The target was a carrier domain-containing protein from Gammaproteobacteria.

Target sequence: MDHTLLEQQLKQLLIRECDKEDDIDWQSIADDEPLFGPKSRIQMDSLDALQVSLALQQHYGVRIEGAKDGRRILNTIATIAAYIRQAQ

Starting nanobody binder, numbered sequentially along the chain: EVQLVESGGGVVQPGRSLRLSCAASGFILSDDVDHWVRQAPGKGLEWIGNIDTGGNKKYNPSLKSLVTISRDDSTNTLYLQMNSLRAEDTAIYYCARVSVGPGVTIYWGKGTLVTVSS

A model of the two together, with the target as the first chain:
């Protein structure tokens, strides 16, 4: 099984759930680029962060809450994928 | 401990109004932006609106005529007033605190179920 499939699925999910399909090609997203904050080219806002959090709960059964988990996990596609793999 | 607790959900008839409450503890609602969102059965998240530190409100344009967000700073409680409810407004309603800075902070409650049915 291709171990990078999760990262591809996450990119597609996040772009779709945040309604950014017309703005961003999911294939152009690097696994290690920041999704949030001043250095992010994607520039997800607080509503996007909430939408991502709920989508991850719905599709992967993981819940992200608090400053520590949000900052560590909701950083890049790679950090989200790592969290999902550890929870499974 | 940070906690958000939604209440006020239940079964209501179409055309009626309902006010939901969100009691916050462990932080002050007026210190940042707080949101109301909902999720209908089998559907994705729909943003309803938010209220900022100054009390300024923003709404989803598709819901703007039906909803009003308010905040009572003395009780640290967020409210969602919904009018002219329809069957498609059936959903679990959540309040949430989300901050995006150098990192992300997310708090959200367990939700309160609103069922609009005759």
């Amino acid at each position: 099984m291709d171990h990078t499939l999760l990262e591809q699925q996450l990119k597609q999910l996040l772009i779709r759930e945040c309604d950014k399909e017309d703005d961003i090609d999911w294939q152009s997203i690097a696994d290690d680029e920041p999704l949030f904050g001043p250095k992010s080219r994607i520039q997800m806002d607080s509503l996007d962060a909430l939408q991502v959090s709920l989508a991850l709960q719905q599709h992967y059964g993981v819940r992200i809450e608090g400053a520590k988990d949000g900052r560590r996990i909701l950083n890049t596609i790679a950090t989200i994928a790592a969290y999902i793999r550890q929870a499974q | 401990e940070v906690q958000l607790v939604e209440s006020g959900g239940g079964v209501v008839q179409p055309g009626r109004s309902l006010r939901l409450s969100c009691a916050a503890s462990g932080f002050i609602l007026s210190d940042d932006v707080d949101h109301w969102v909902r999720q209908a059965p089998g559907k994705g998240l729909e943003w309803i609106g938010n209220i900022d530190t100054g009390g300024n409100k923003k709404y989803n344009p598709s819901l703007k005529s039906l909803v009003t967000i308010s905040r009572d700073d003395s009780t640290n409680t967020l409210y969602l007033q919904m009018n002219s409810l329809r069957a498609e407004d059936t959903a679990i309603y959540y309040c949430a605190r989300v901050s995006v800075g150098p990192g992300v902070t997310i708090y959200w409650g367990k939700g309160t179920l609103v069922t609009v049915s005759s």

All structures and outcomes described here were computational predictions, and none was measured in an assay.

## Variant 1: Thr105→Ser

The Thr105→Ser variant was predicted to bind about as well as the starting design, which served as the first template. In the binder's CDR3 loop, either side chain rested against target Ala67, suggesting that the threonine methyl group was dispensable. Binder Tyr107 gained a hydrogen bond to the backbone of that alanine, without evident benefit. The template was unchanged.

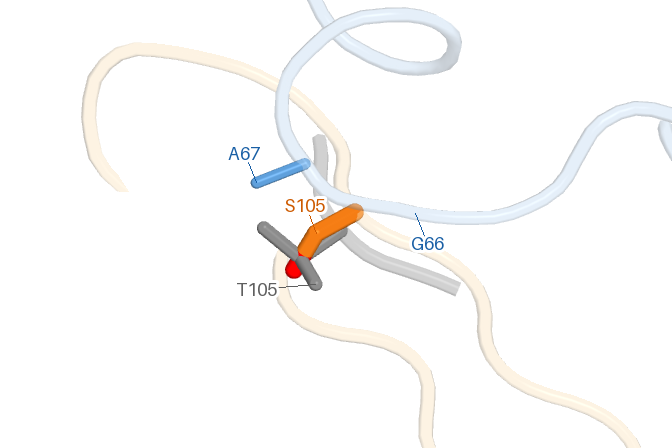
Thr105→Ser is shown near target Gly66 and Ala67, with the old side chain gray, the new one orange and target residues blue. Dashes in these pictures mark polar contacts in a single prediction; the text follows the consensus of the predictions, so the two can differ.

## Variant 2: Val104→Ser

Once Val104→Ser was made, the binder was expected to grip about as tightly as the template. This CDR3 valine had touched target Phe36 and Leu74 and formed a main-chain hydrogen bond with target Arg71, whereas serine only lay against Arg71. New contacts, from binder Ile106 to target Gly70 and binder Tyr107 to target Ala67, may have compensated. Valine was retained.

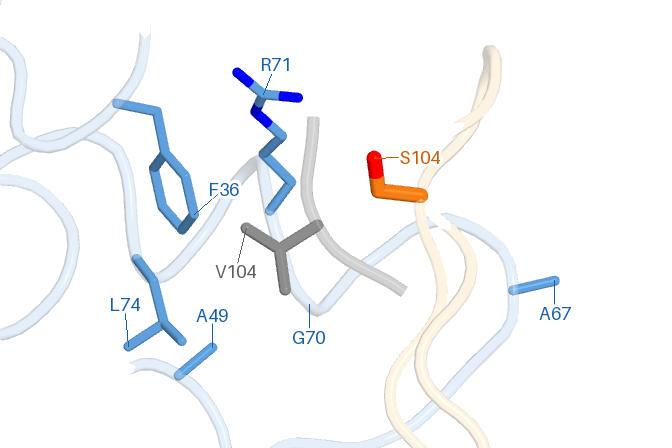
Val104→Ser is shown with target Phe36, Gly70, Arg71 and Leu74.

## Variant 3: Val100→Ala

For Val100→Ala, computed binding was on par with the template. The shorter CDR3 side chain kept target Asp45 and Ser46 but no longer reached Phe36, and binder Val104 lost target Leu74. These nonpolar contacts apparently mattered little here. The replacement was not kept.

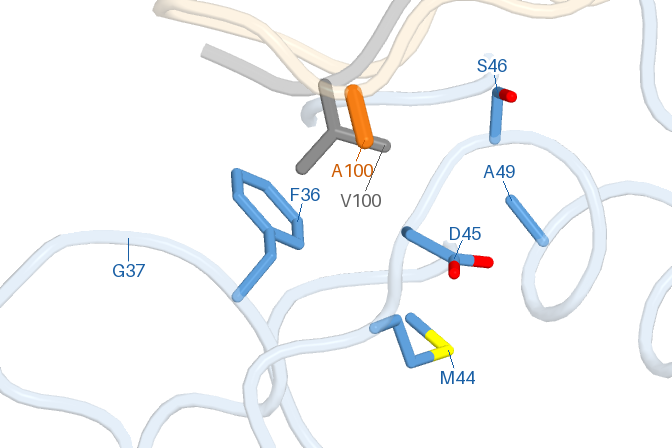
Val100→Ala is shown with target Phe36, Asp45 and Ser46.

## Variant 4: Tyr107→Arg

With Tyr107→Arg in CDR3, predicted affinity was maintained. Tyrosine had lain against target Gly66, while arginine only grazed Ala67. Binder His35 gained contact with target Leu47, and binder Trp108 lost target Gln57 and a hydrogen bond to Arg63. The aromatic ring seemed inessential, but a positive charge offered no advantage, and the template stood.

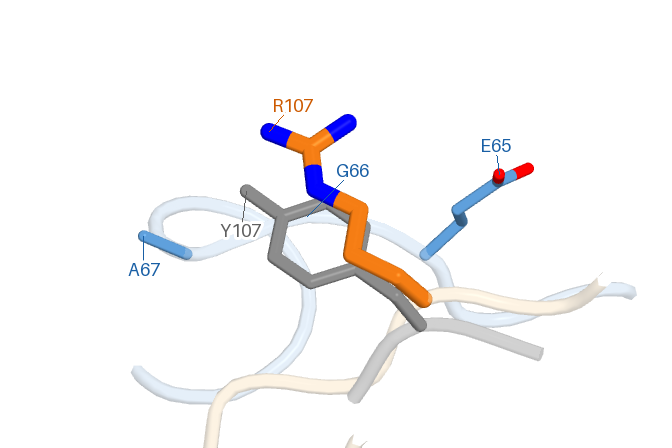
Tyr107→Arg is shown beside target Glu65, Gly66 and Ala67.

## Variant 5: Asp31→Asn

Asp31→Asn emerged from the prediction as likely neutral for affinity. Neither residue at this CDR1 position made lasting contact with the target, consistent with the negligible effect of removing the charge. Aspartate stayed.

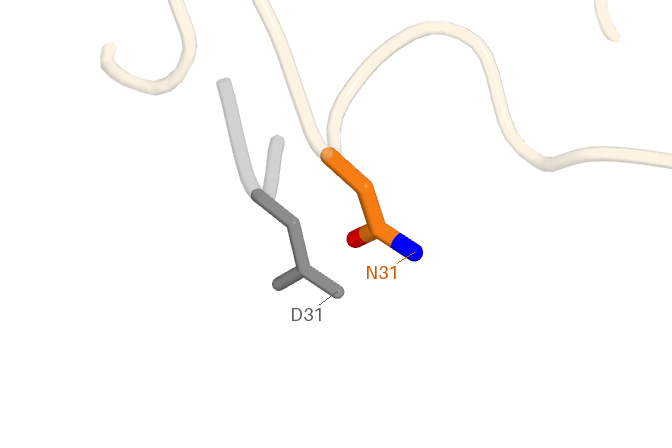
Asp31→Asn is shown with no target residue near enough to draw.

## Variant 6: Val104→Leu

Modelled binding, given Val104→Leu, stayed level. The longer side chain kept target Phe36 and Leu74 and also packed against Ala49, Gly70 and Arg71, but the main-chain bond to Arg71 disappeared. Binder Val98 and Trp108 gained hydrogen bonds to target Ser46 and Ile64, respectively. Additional contacts thus did not guarantee improvement, and valine remained.

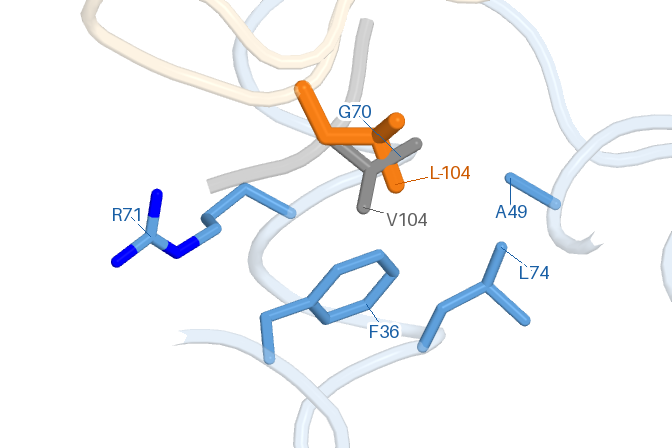
Val104→Leu is shown among target Phe36, Ala49, Gly70, Arg71 and Leu74.

## Variant 7: His35→Phe

The His35→Phe variant was predicted to bind far more tightly than the template. In CDR1, histidine had scarcely reached target Ser46, whereas phenylalanine settled against Ser46, Leu47 and Leu50. A nonpolar ring probably suited this leucine-rich helical surface better than the polar imidazole did.

Binder Val33, Leu45 and Trp47 also gained contacts with target Ser46, Gln57 and Leu50, respectively, although binder Trp108 lost target Gln57 and its hydrogen bond to Arg63. This variant became the template.

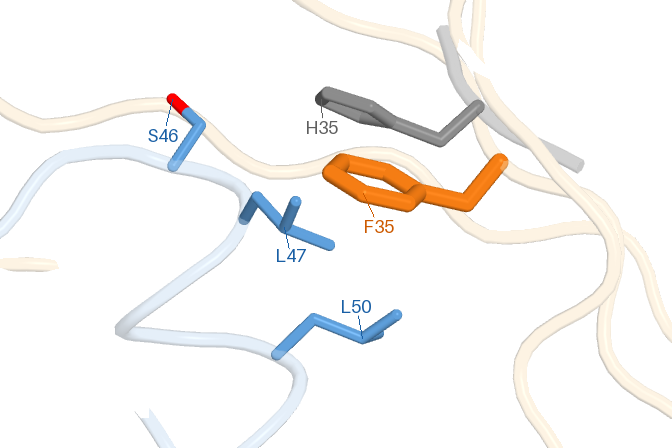
His35→Phe is shown with target Ser46, Leu47 and Leu50.

## Variant 8: Thr105→Gln

After Thr105→Gln, the binder was expected to hold the target about as tightly as the new template. Glutamine touched target Ala67 just as threonine and serine had, suggesting tolerance of polar side chains of different lengths. A new backbone hydrogen bond from binder Val98 to target Ser46, and contact between binder Val100 and target Asp45, brought no clear gain. Threonine was retained.

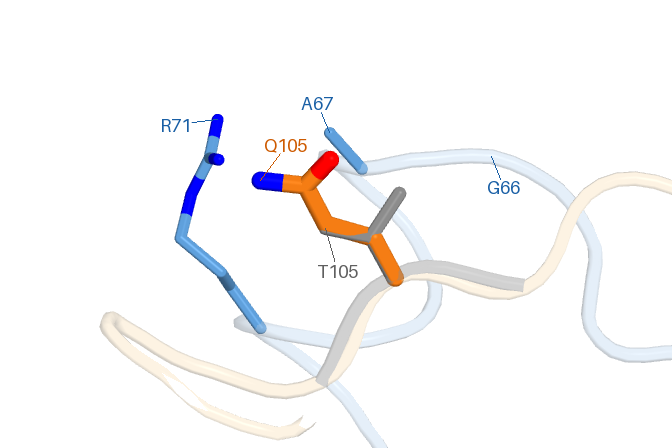
Thr105→Gln is shown near target Gly66, Ala67 and Arg71.

## Variant 9: Phe35→Tyr/Lys58→Ile/Val100→Thr/Val104→Asn

For Phe35→Tyr/Lys58→Ile/Val100→Thr/Val104→Asn, computed binding was far weaker than that of the template. Tyr35 kept only target Leu47, which position 58 in CDR2 ceased to touch. Thr100 lost target Phe36 and merely brushed Ser46. Asn104 exchanged a largely nonpolar target patch (Phe36, Ala49, Gly70 and Leu74) and the main-chain bond to Arg71 for simple contact with that arginine.

The binder shifted, and its Gln39 formed a hydrogen bond with target Gln58. Added polarity against nonpolar surfaces was a plausible cause of the decline, but this variant could not single out a replacement. None was kept.

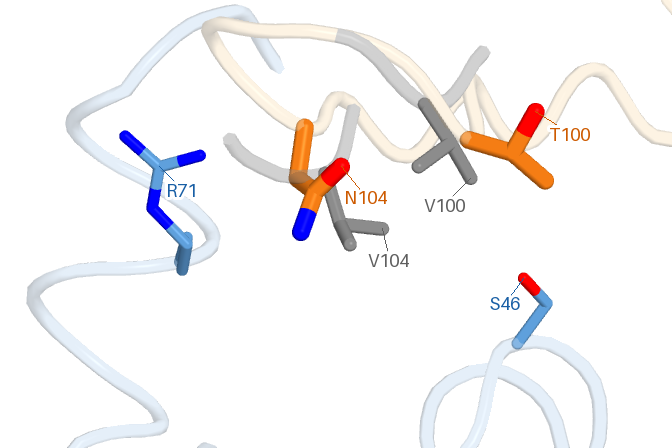
Val104→Asn and Val100→Thr are shown with target Ser46 and Arg71, with the old binder laid onto the new pose.

## Variant 10: Phe35→Tyr

With Phe35→Tyr alone, predicted affinity worsened. Tyrosine gave up target Leu47 and Leu50 and only grazed Ser46, while binder Val37 lost target Leu54. The added hydroxyl probably fitted poorly, through either bulk or polarity. The loss was smaller than in the preceding variant, implying that the other replacements there had also contributed. Phenylalanine stayed.

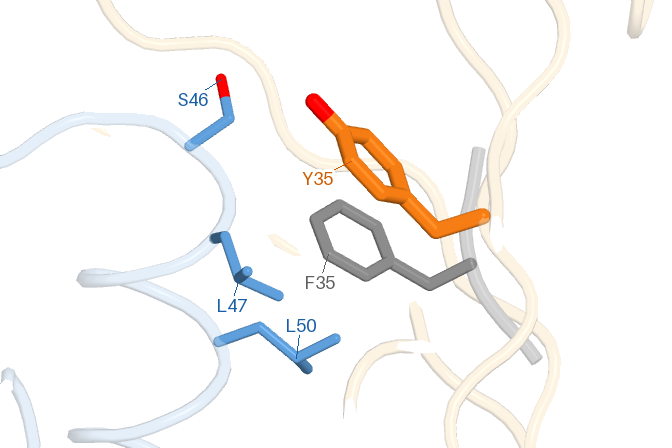
Phe35→Tyr is shown with target Ser46, Leu47 and Leu50.

## Variant 11: Val98→Trp

For Val98→Trp, the prediction pointed to a loss of affinity. This CDR3 valine had contacted target Ser46 and Leu50; tryptophan kept Leu50 and reached Ala49, Ser53 and Ile64. Binder Val100 traded target Ser46 for Asp45, and binder Val104 and Tyr107 lost target Ala49 and Gly66, respectively. The bulky indole may have made its contacts by displacing the rest of the loop. It was not adopted.

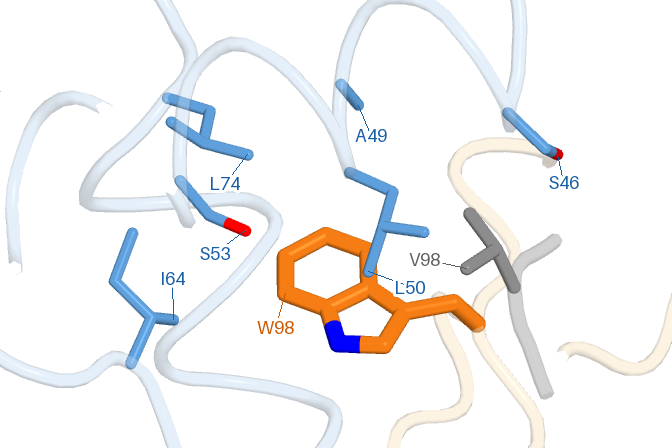
Val98→Trp is shown with target Ser46, Ala49, Leu50, Ser53 and Ile64.

## Variant 12: Leu29→Asp

Modelled binding, given Leu29→Asp, rose. Neither side chain at this CDR1 position touched the target consistently, so the contacts did not explain the gain. Asp29 joined Phe35 in the template.

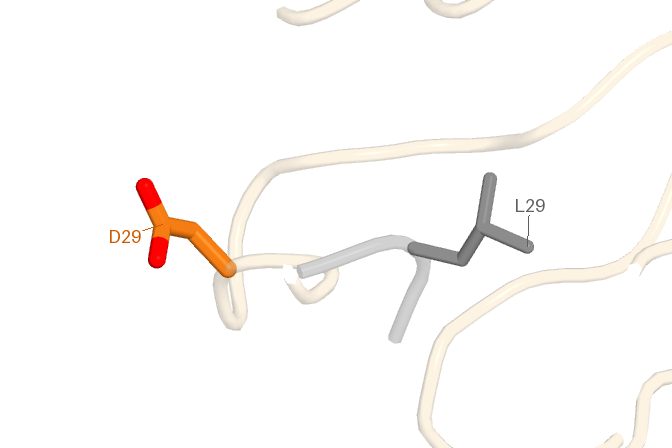
Leu29→Asp is shown with the old binder laid onto the new pose and no target residue near enough to draw.

## Variant 13: Val33→Ala/Val98→Leu/Pro102→Glu/Val104→Thr

The Val33→Ala/Val98→Leu/Pro102→Glu/Val104→Thr variant was predicted to bind far less tightly than the template. Previously, binder Val33 and Val98 had met target Ser46, Val104 had covered the patch around target Phe36, and Pro102 had made no stable contact. The variant could not be placed reliably on the target, so its contacts were unknown and no single replacement could be blamed. The template was kept.

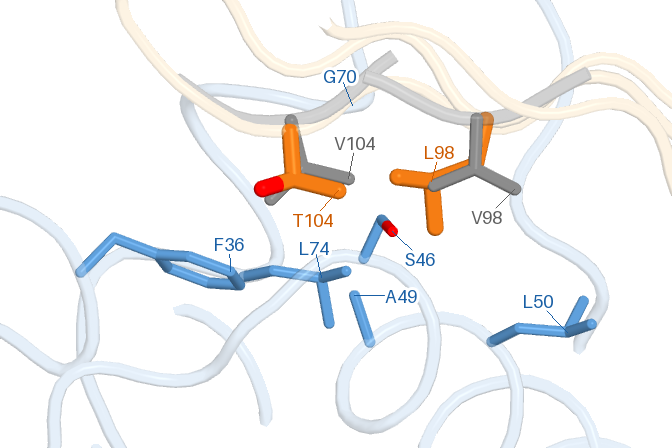
Val104→Thr and Val98→Leu are shown with target Phe36, Ser46, Leu50 and Leu74.

## Variant 14: Phe35→His/Gly54→Ala/Pro102→Tyr/Thr105→Ser

Once Phe35→His/Gly54→Ala/Pro102→Tyr/Thr105→Ser was made, the binder was expected to grip more loosely than the template. His35 preserved the contacts of phenylalanine and added a hydrogen bond to target Ser46, while the Tyr102 backbone bonded to target Arg71. Binder position 54 still lacked a steady partner, and Ser105 kept target Ala67.

However, framework residues Val37 and Trp47 both lost target Leu50, and Val37 also lost target Leu54. The earlier results made histidine a likely contributor, although its effect was not isolated here. The variant was set aside.

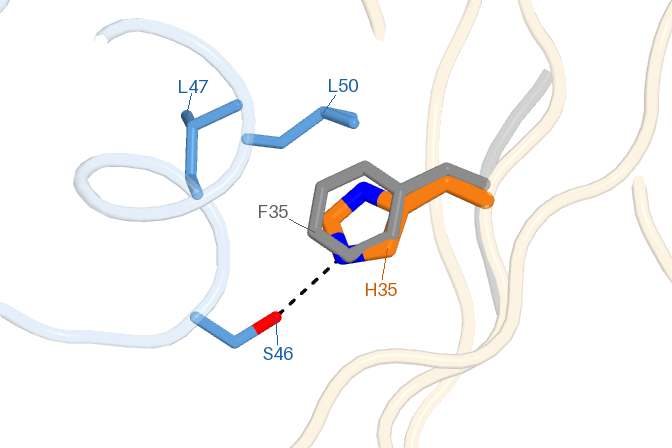
Phe35→His is shown with target Ser46, Leu47 and Leu50.

## Variant 15: Ala96→Ile

For Ala96→Ile, computed binding was comparable to that of the template. At the base of CDR3, isoleucine packed against target Leu50, which alanine had hardly reached. Binder Trp108 lost that same leucine and binder Val104 lost target Gly70, so gains and losses may have cancelled. The template was unchanged.

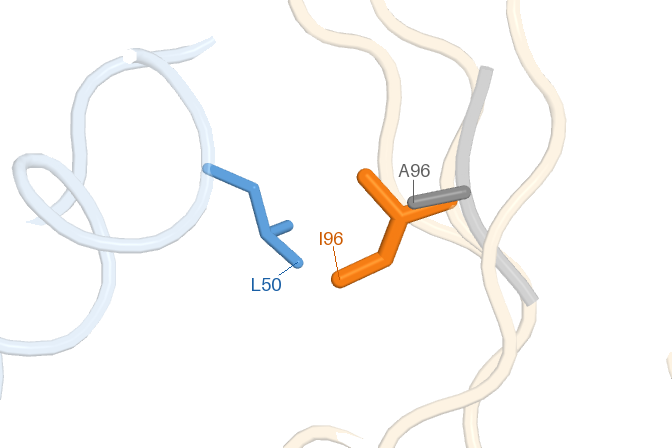
Ala96→Ile is shown beside target Leu50.

## Variant 16: Ser30→Glu/Ala96→Ile/Gly101→Ala/Thr105→Ser

With Ser30→Glu/Ala96→Ile/Gly101→Ala/Thr105→Ser, predicted affinity improved. Binder position 30 had no lasting contact before or after, and Ala101 lost glycine's glancing contact with target Gly37 and Pro38. Ile96 again met target Leu50, and Ser105 kept target Ala67. Binder Trp108 lost target Leu50 but gained a backbone hydrogen bond to Glu65, while binder Val104 lost target Ala49.

Ile96 and Ser105 had each been neutral alone, so the gain presumably arose from the other replacements or from the combination. All four were carried forward.

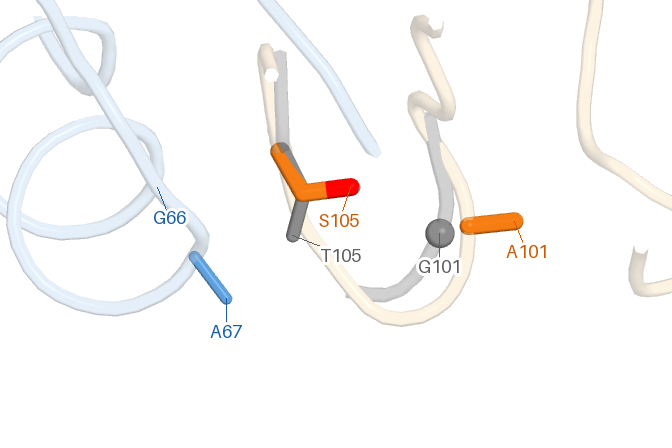
Thr105→Ser and Gly101→Ala are shown with target Gly66 and Ala67.

## What the predictions favored

The best design was variant 16, which carried Leu29→Asp/Ser30→Glu/His35→Phe/Ala96→Ile/Gly101→Ala/Thr105→Ser. It was predicted to bind far better than the starting nanobody, through a confidently modelled interface.

Final sequence: EVQLVESGGGVVQPGRSLRLSCAASGFIDEDDVDFWVRQAPGKGLEWIGNIDTGGNKKYNPSLKSLVTISRDDSTNTLYLQMNSLRAEDTAIYYCIRVSVAPGVSIYWGKGTLVTVSS

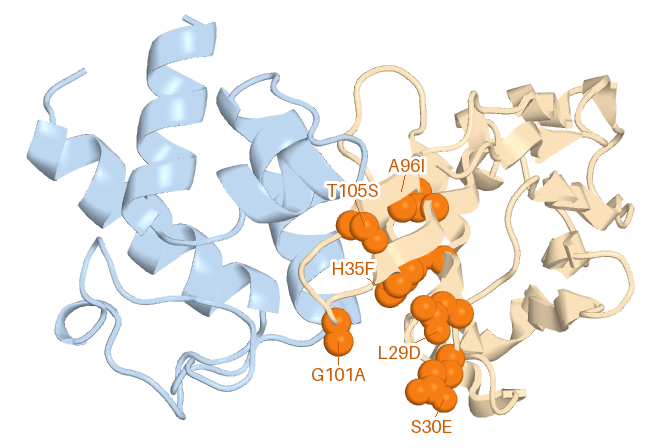
The final complex is shown with the target pale blue, the binder pale orange and side chains that differ from the start as orange spheres.

Above all, the predictions favored a nonpolar binder surface over target Leu47, Leu50 and Leu54. Binder position 35 did best with phenylalanine, flanked by the hydrophobic framework residues Val37, Leu45, Trp47 and Trp108, which were never varied. CDR3 placed a compact valine at position 98 against target Ser46 and supplied main-chain hydrogen bonds from Val104 and Ile106 to target Arg71 and Gly66.

Binder positions 96, 100, 104, 105 and 107 tolerated the single replacements tried, and aspartate was favored at 29 for no evident structural reason. The predictions argued against tyrosine or histidine at 35, tryptophan at 98, and the combinations that altered several interface valines at once.